Engineer: The binder covers a mostly helical surface on an SLH domain-containing protein from Eubacteriales, where hydrophobic side chains lie among arginines.

Target sequence: MTRGMVVTVIARLAGENTDGGANWYDKGCAWAVANGVSDGTDPNGSITREQLAAMLYRYCGSPAASGGLSTYADAASVSAFASDAMQWCVNNGIINGMDGLLNPQGQATRAQVSAMFARYIRMAAAK

Starting minibinder, 78 residues: SRPARIFLNMVINELKGKIAGVIQEELEKGEEVNIKKVEDGFEEFEPKYFSKLSPEHFAELLTKVFKFLFRGKKKVNQ

Co-folded model of the target and the binder:
Amino acid sequence: MTRGMVVTVIARLAGENTDGGANWYDKGCAWAVANGVSDGTDPNGSITREQLAAMLYRYCGSPAASGGLSTYADAASVSAFASDAMQWCVNNGIINGMDGLLNPQGQATRAQVSAMFARYIRMAAAK
Amino acid sequence: SRPARIFLNMVINELKGKIAGVIQEELEKGEEVNIKKVEDGFEEFEPKYFSKLSPEHFAELLTKVFKFLFRGKKKVNQ
Repeated sequence: MTRGMVVTVIARLAGENTDGGANWYDKGCAWAVANGVSDGTDPNGSITREQLAAMLYRYCGSPAASGGLSTYADAASVSAFASDAMQWCVNNGIINGMDGLLNPQGQATRAQVSAMFARYIRMAAAK
Repeated sequence: SRPARIFLNMVINELKGKIAGVIQEELEKGEEVNIKKVEDGFEEFEPKYFSKLSPEHFAELLTKVFKFLFRGKKKVNQ
């Protein structure tokens, strides 16, 4: 799952028309930069779990978040840029961990990205 | 290409059908939608279908499936 794929899906779900551009992901990336969701870099790079968390968190307006990571054995491996986003995702059930691990810098599979989107949309719809 | 488009459309329909069936079952029981059954469907689809799609086609699949599932509910972020 690439960073360009993720920002394109977010942009389309937000109602943006992403048709055109030199590459199919160009308008999604531009939308993400304009909305503070992503820096638009590395569109063909594999997305990590914490990078996906950061994109969803920023799309939601970077809500206040605290705690929830200390029960995971690998909490210290969460990058500084993703700390609040990971806390927010855990607090809202968007990330549930795997065998007591967050695996924040692990590359997300297509199924894992799909699951995080589904949990995010369920959370958003419940409000 | 046309064969890749046919494959994509088949996967979209299979996934929509699987997820719609889960939602219908939960509604008949008067229960909340069990998101874990949806997630298990994604894990099943990963080796069979998801891994065989181009990046662009997978982005289209996710967009269409989530627009289908949560019609009218995505307005929370807008």

Analyst: The binder's helix 2 runs along the target from Arg110 to Arg122, while helix 3 reaches from target Trp24 to Ile121. All structures and binding outcomes here are computed, so experiments might disagree. Each mutant is compared with the parent sequence, the best design so far.

Engineer: Does Glu39Lys + Lys73Arg retain, exceed or fall short of the parent sequence's predicted binding?

Analyst: It falls far short. In helix 2, Glu39 loses its salt bridge to target Arg119, and the binder shifts. Arg73, in helix 3, only grazes target Ala125. Charge repulsion at 39 is plausible, though neither edit is isolated.

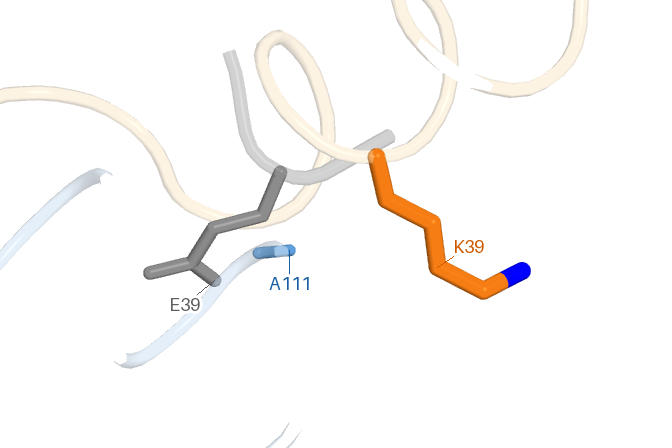
Glu39Lys near target Ala111, with the old binder laid onto the new pose (old side chain gray, new orange, target blue). These views use one predicted model apiece and draw its polar contacts as dashes; the discussion ignores those that don't recur across predictions.

Engineer: Does the binder bind better with Leu53Pro + Thr63His?

Analyst: No, it's predicted to bind far worse. Loop residue 53 loses its backbone hydrogen bond to target Arg110, and the pose moves, although His63 adds target Leu13 to its Arg12 contact. Proline may distort the loop, or histidine may crowd helix 3's contact face.

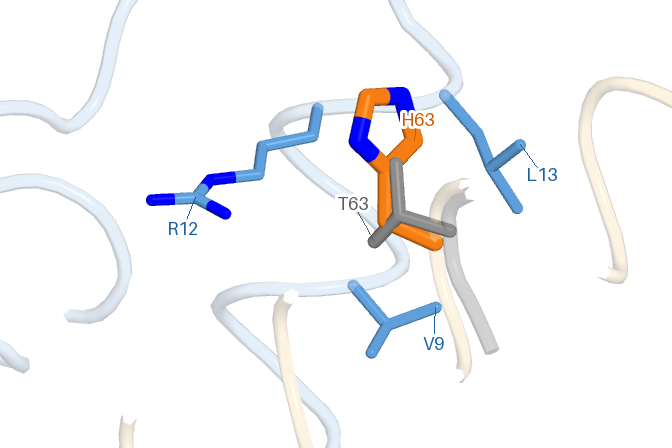
Thr63His beside target Val9, Arg12 and Leu13.

Engineer: Is the Glu43Asp + Phe70Leu mutant a stronger binder?

Analyst: No, it's expected to bind about as well. Either acid at 43 only brushes the target, and leucine keeps phenylalanine's contact with target Ile121, so that ring seems dispensable.

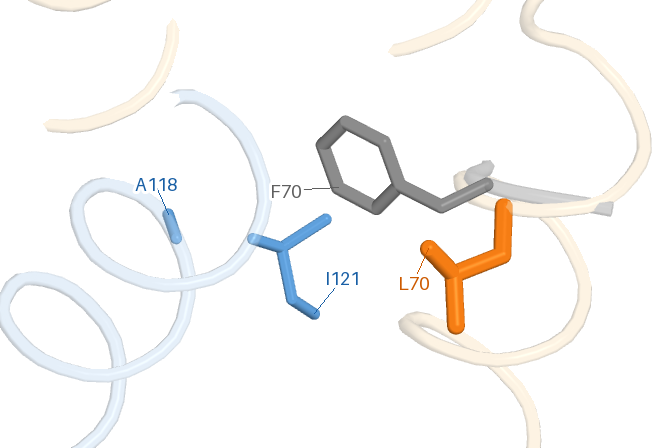
Phe70Leu with target Ala118 and Ile121.

Engineer: Does Glu39Asp give better affinity than the parent sequence has?

Analyst: No, about equal predicted affinity. The shorter acid stops resting against target Ala115 but keeps the Arg119 salt bridge, suggesting that charge matters more than length.

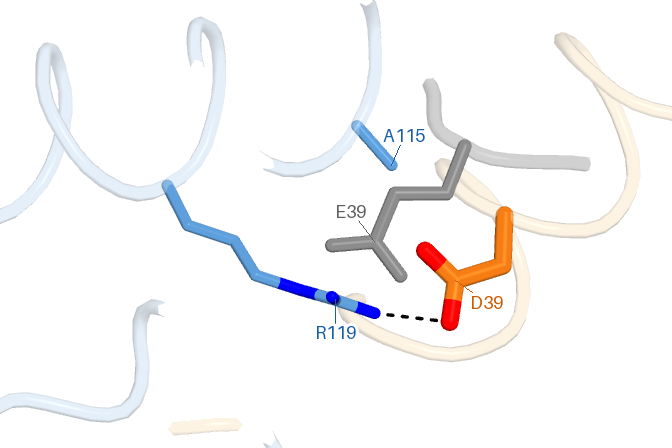
Glu39Asp with target Ala115 and Arg119.

Engineer: How does Leu53Ser + Asn77Ile compare with the parent sequence?

Analyst: Its predicted binding falls far short. Ile77 settles against target Tyr59 and Tyr120, where asparagine made little contact, but the binder moves and residue 53 again loses its bond to target Arg110. Leucine may hold the loop in shape, though both its replacements come with another edit.

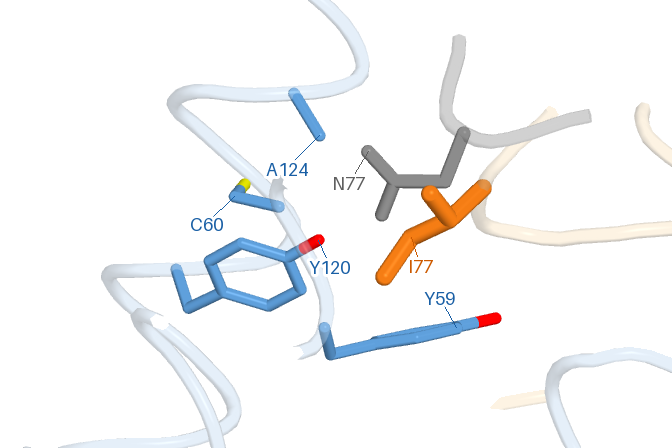
Asn77Ile among target Tyr59, Cys60, Tyr120 and Ala124.

Engineer: Is binding better with Phe50Trp + Phe66Met?

Analyst: No, it's modelled as worse. Both positions keep their partners, but binder Glu46 loses its hydrogen bonds to the backbone of target Arg110 and Ala111. The bulkier tryptophan, one helical turn away, might displace it, but methionine could also contribute.

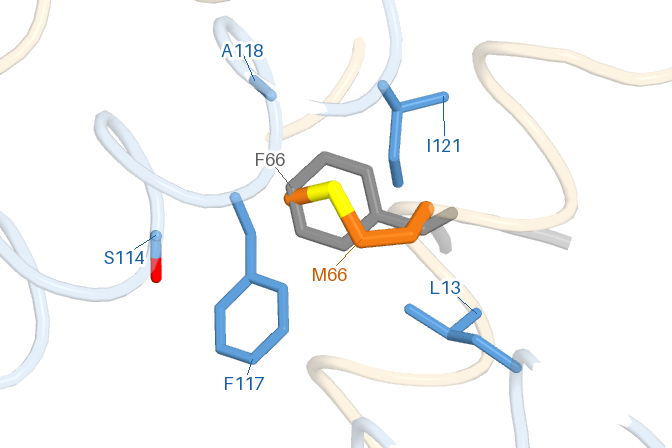
Phe66Met among target Leu13, Ser114, Phe117, Ala118 and Ile121.

Engineer: Does Phe66Leu alone make a stronger binder?

Analyst: Yes, it's predicted to be stronger, and this becomes the parent sequence. In helix 3, Leu66 gives up target Ser114 but keeps Leu13, Phe117, Ala118 and Ile121, while binder Leu69 now reaches target Ala118. A compact, branched side chain may seat the helix better on this hydrophobic patch.

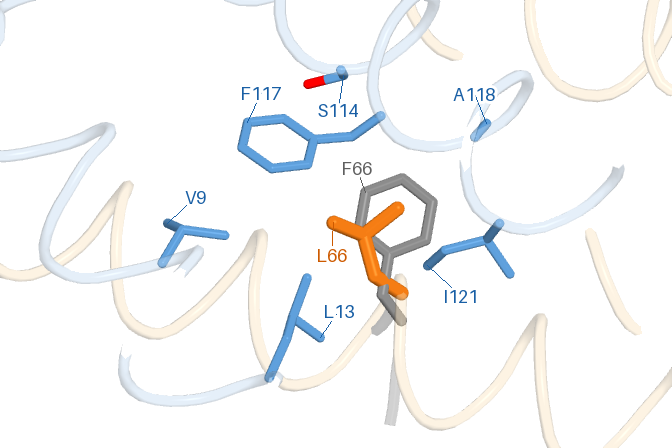
Phe66Leu among target Val9, Leu13, Ser114, Phe117, Ala118 and Ile121.

Engineer: Does Leu62Arg + Leu69Glu improve affinity?

Analyst: No, computed affinity is far poorer, and the binder can't be placed reliably. In the parent sequence, Leu62 lies against target Val9, Ser114 and Phe117, and Leu69 against target Ala118. Burying charges on this largely nonpolar surface is probably costly.

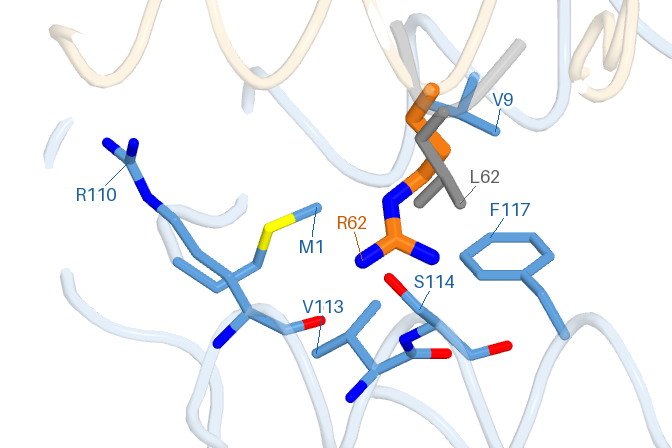
Leu62Arg laid onto the earlier pose, near target Met1, Val9, Arg110, Val113, Ser114 and Phe117.

Engineer: Does Phe58Glu + Ala59Leu match, beat or trail the parent sequence?

Analyst: It trails far behind in predicted binding, with no dependable pose. Before the edits, Phe58 covers target Met1, Met5 and Arg110, and Ala59 meets target Trp24. An acid may suit those methionines poorly, or leucine may be too large.

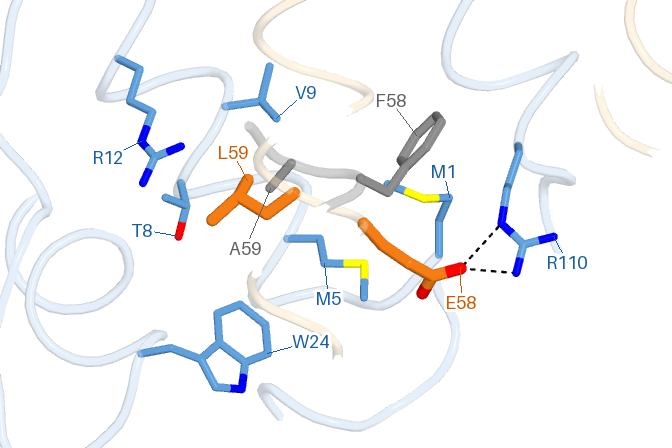
Phe58Glu + Ala59Leu with target Met1, Met5, Thr8, Val9, Arg12, Trp24 and Arg110.

Engineer: Does the binder bind better with Glu26Ala + Gly41Leu?

Analyst: Yes, it's predicted to bind better, and both edits carry forward. Neither position, in helices 1 and 2 respectively, touches the target steadily before or after, so contacts don't explain it. Alanine and leucine favor helices and might steady the fold.

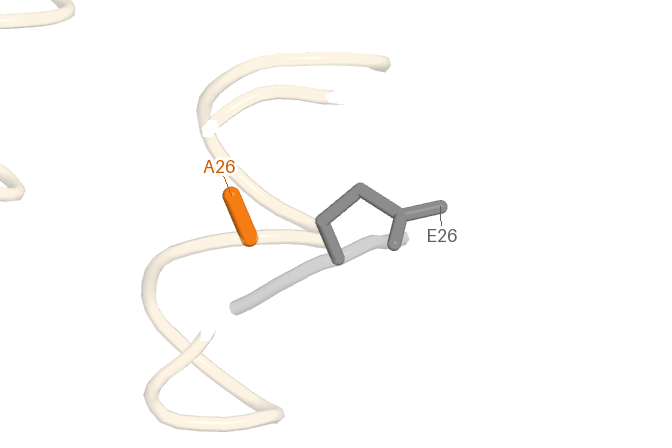
Glu26Ala, with no target residue near enough to draw.

Engineer: Is the Glu46Ala + Pro55Glu mutant stronger?

Analyst: No, it's expected to bind about as well. Residue 46 loses its hydrogen bonds to target Arg110 and Ala111, while residue 55 keeps target Met5 and Trp24 and adds Thr2. Either the changes offset each other or those bonds contribute little.

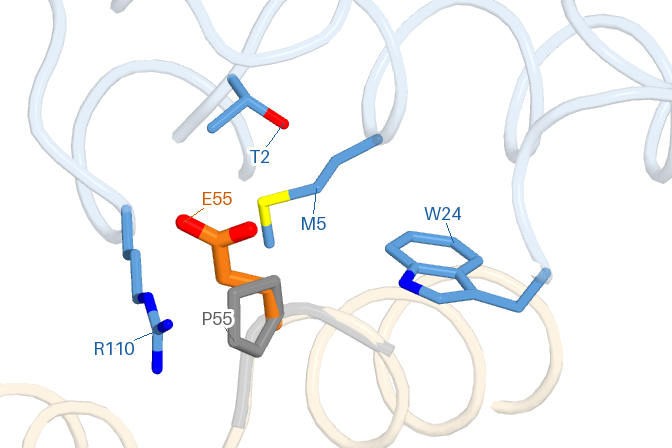
Pro55Glu with target Thr2, Met5, Trp24 and Arg110.

Engineer: Does Ala59Val + Lys73Ile give better affinity?

Analyst: Yes, better predicted affinity, and both join the parent sequence. Val59 extends alanine's contact with target Trp24 to Met5, Thr8, Val9 and Arg12. Ile73 keeps lysine's partners, target Arg122 and Ala125, while binder Leu69, Phe70 and Lys74 gain contacts. Closer packing at either end of helix 3 could be responsible.

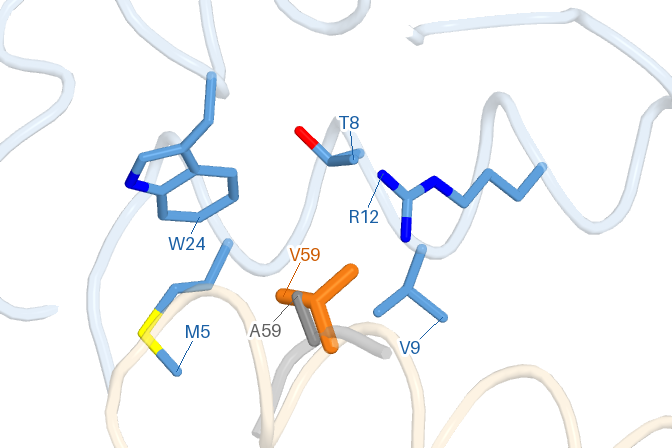
Ala59Val among target Met5, Thr8, Val9, Arg12 and Trp24.

Engineer: Where does Gln24Lys + Ile35Leu stand against the parent sequence?

Analyst: It retains the predicted binding. Residue 24 has no lasting target contact either way. Leu35, similar in size and character to isoleucine, keeps target Ala118 and Arg122 and adds Arg119.

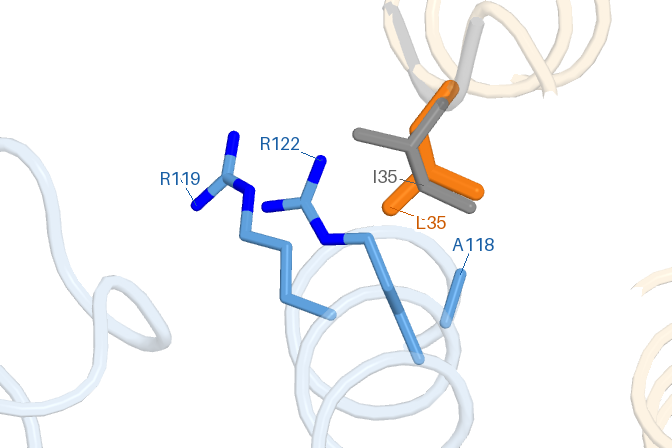
Ile35Leu with target Ala118, Arg119 and Arg122.

Engineer: Is binding better with Glu46Ala + Val59Ala?

Analyst: No, it's modelled as about the same. Residue 46 again loses its hydrogen bonds, and Ala59 only skims the patch valine covers. That hints that Ile73 matters to the earlier gain, although no mutant isolates it.

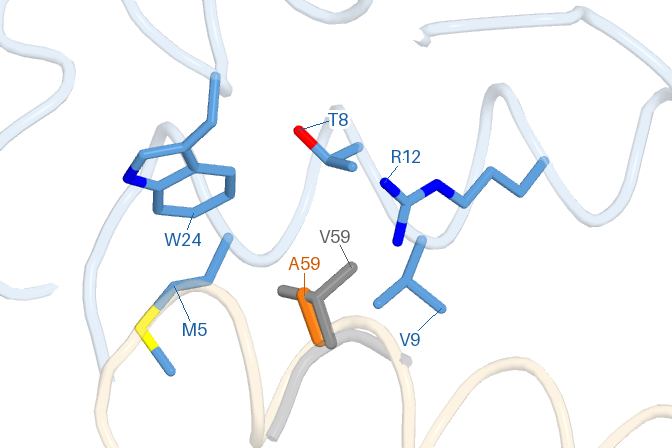
Val59Ala among target Met5, Thr8, Val9, Arg12 and Trp24.

Engineer: Is the Phe58His mutant a stronger binder?

Analyst: No, it's predicted to bind about as well. Histidine preserves the contacts with target Met1, Met5 and Arg110, so a more polar ring apparently serves too.

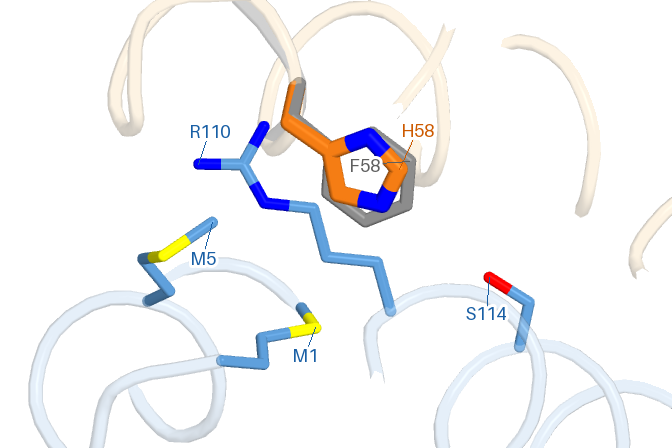
Phe58His with target Met1, Met5, Arg110 and Ser114.

Engineer: Does Phe50Leu raise affinity?

Analyst: No, computed affinity is about equal. This helix 2 residue stops packing against target Arg110 but still touches Ala111. Its backbone hydrogen bond to target Arg110 needs no ring and survives, which may explain the tolerance.

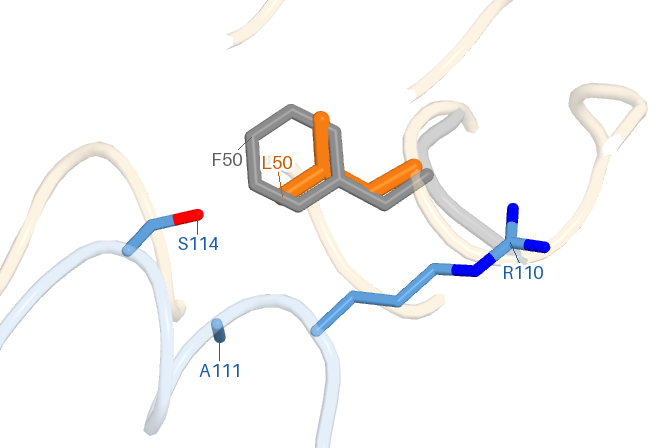
Phe50Leu with target Arg110, Ala111 and Ser114.

Engineer: Does Phe42Gln + Ser51Glu retain, exceed or fall short of the parent sequence's predicted binding?

Analyst: It retains it. Phe42 lies across target Ala111, Ser114 and Ala115. Glutamine keeps the Ser114 contact and hydrogen-bonds to the target backbone at Ser114 and Ala115, perhaps compensating for lost packing. Residue 51 only grazes target Arg110 either way.

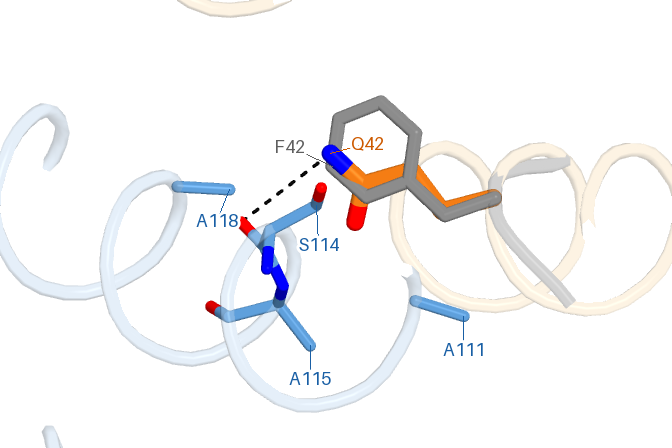
Phe42Gln with target Ala111, Ser114, Ala115 and Ala118.

Engineer: Which design comes out best overall?

Analyst: The one carrying Glu26Ala + Gly41Leu + Ala59Val + Phe66Leu + Lys73Ile. It's predicted to bind far better than the start, with a confidently modelled interface.

Its sequence: SRPARIFLNMVINELKGKIAGVIQEALEKGEEVNIKKVEDLFEEFEPKYFSKLSPEHFVELLTKVLKFLFRGIKKVNQ

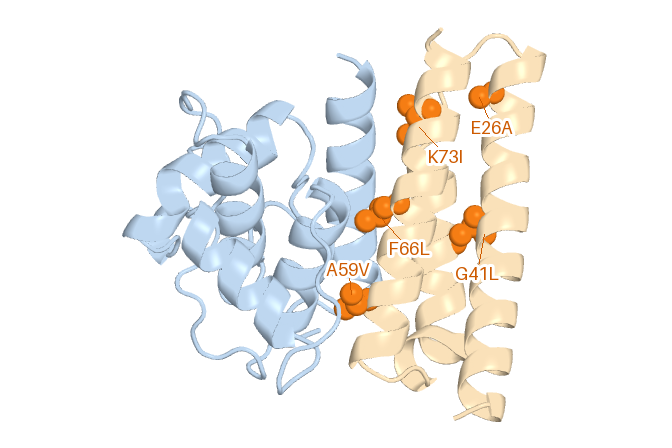
The final complex, with the target pale blue, the binder pale orange and side chains that differ from the start as orange spheres.

Engineer: What does this target want from a binder?

Analyst: The predictions favor a largely hydrophobic face on helix 3, covering the target from Met5 and Trp24 through Phe117 to Ala125. On the binder, that means a ring at 58, valine or alanine at 59, leucines at 62, 66 and 69, phenylalanine or leucine at 70, and possibly isoleucine at 73. Leu66 is the only gain traced to a single edit.

They also favor an acid at 39 facing target Arg119, a branched hydrophobic residue at 35, Leu53 in the loop by target Arg110, and Ala26 with Leu41 outside the interface. Binder positions 42, 46, 50 and 55 tolerate some change.

Judging from paired edits, the predictions argue against a positive charge at 39, proline or serine at 53, Trp50 together with Met66, and charged side chains at 58, 62 or 69.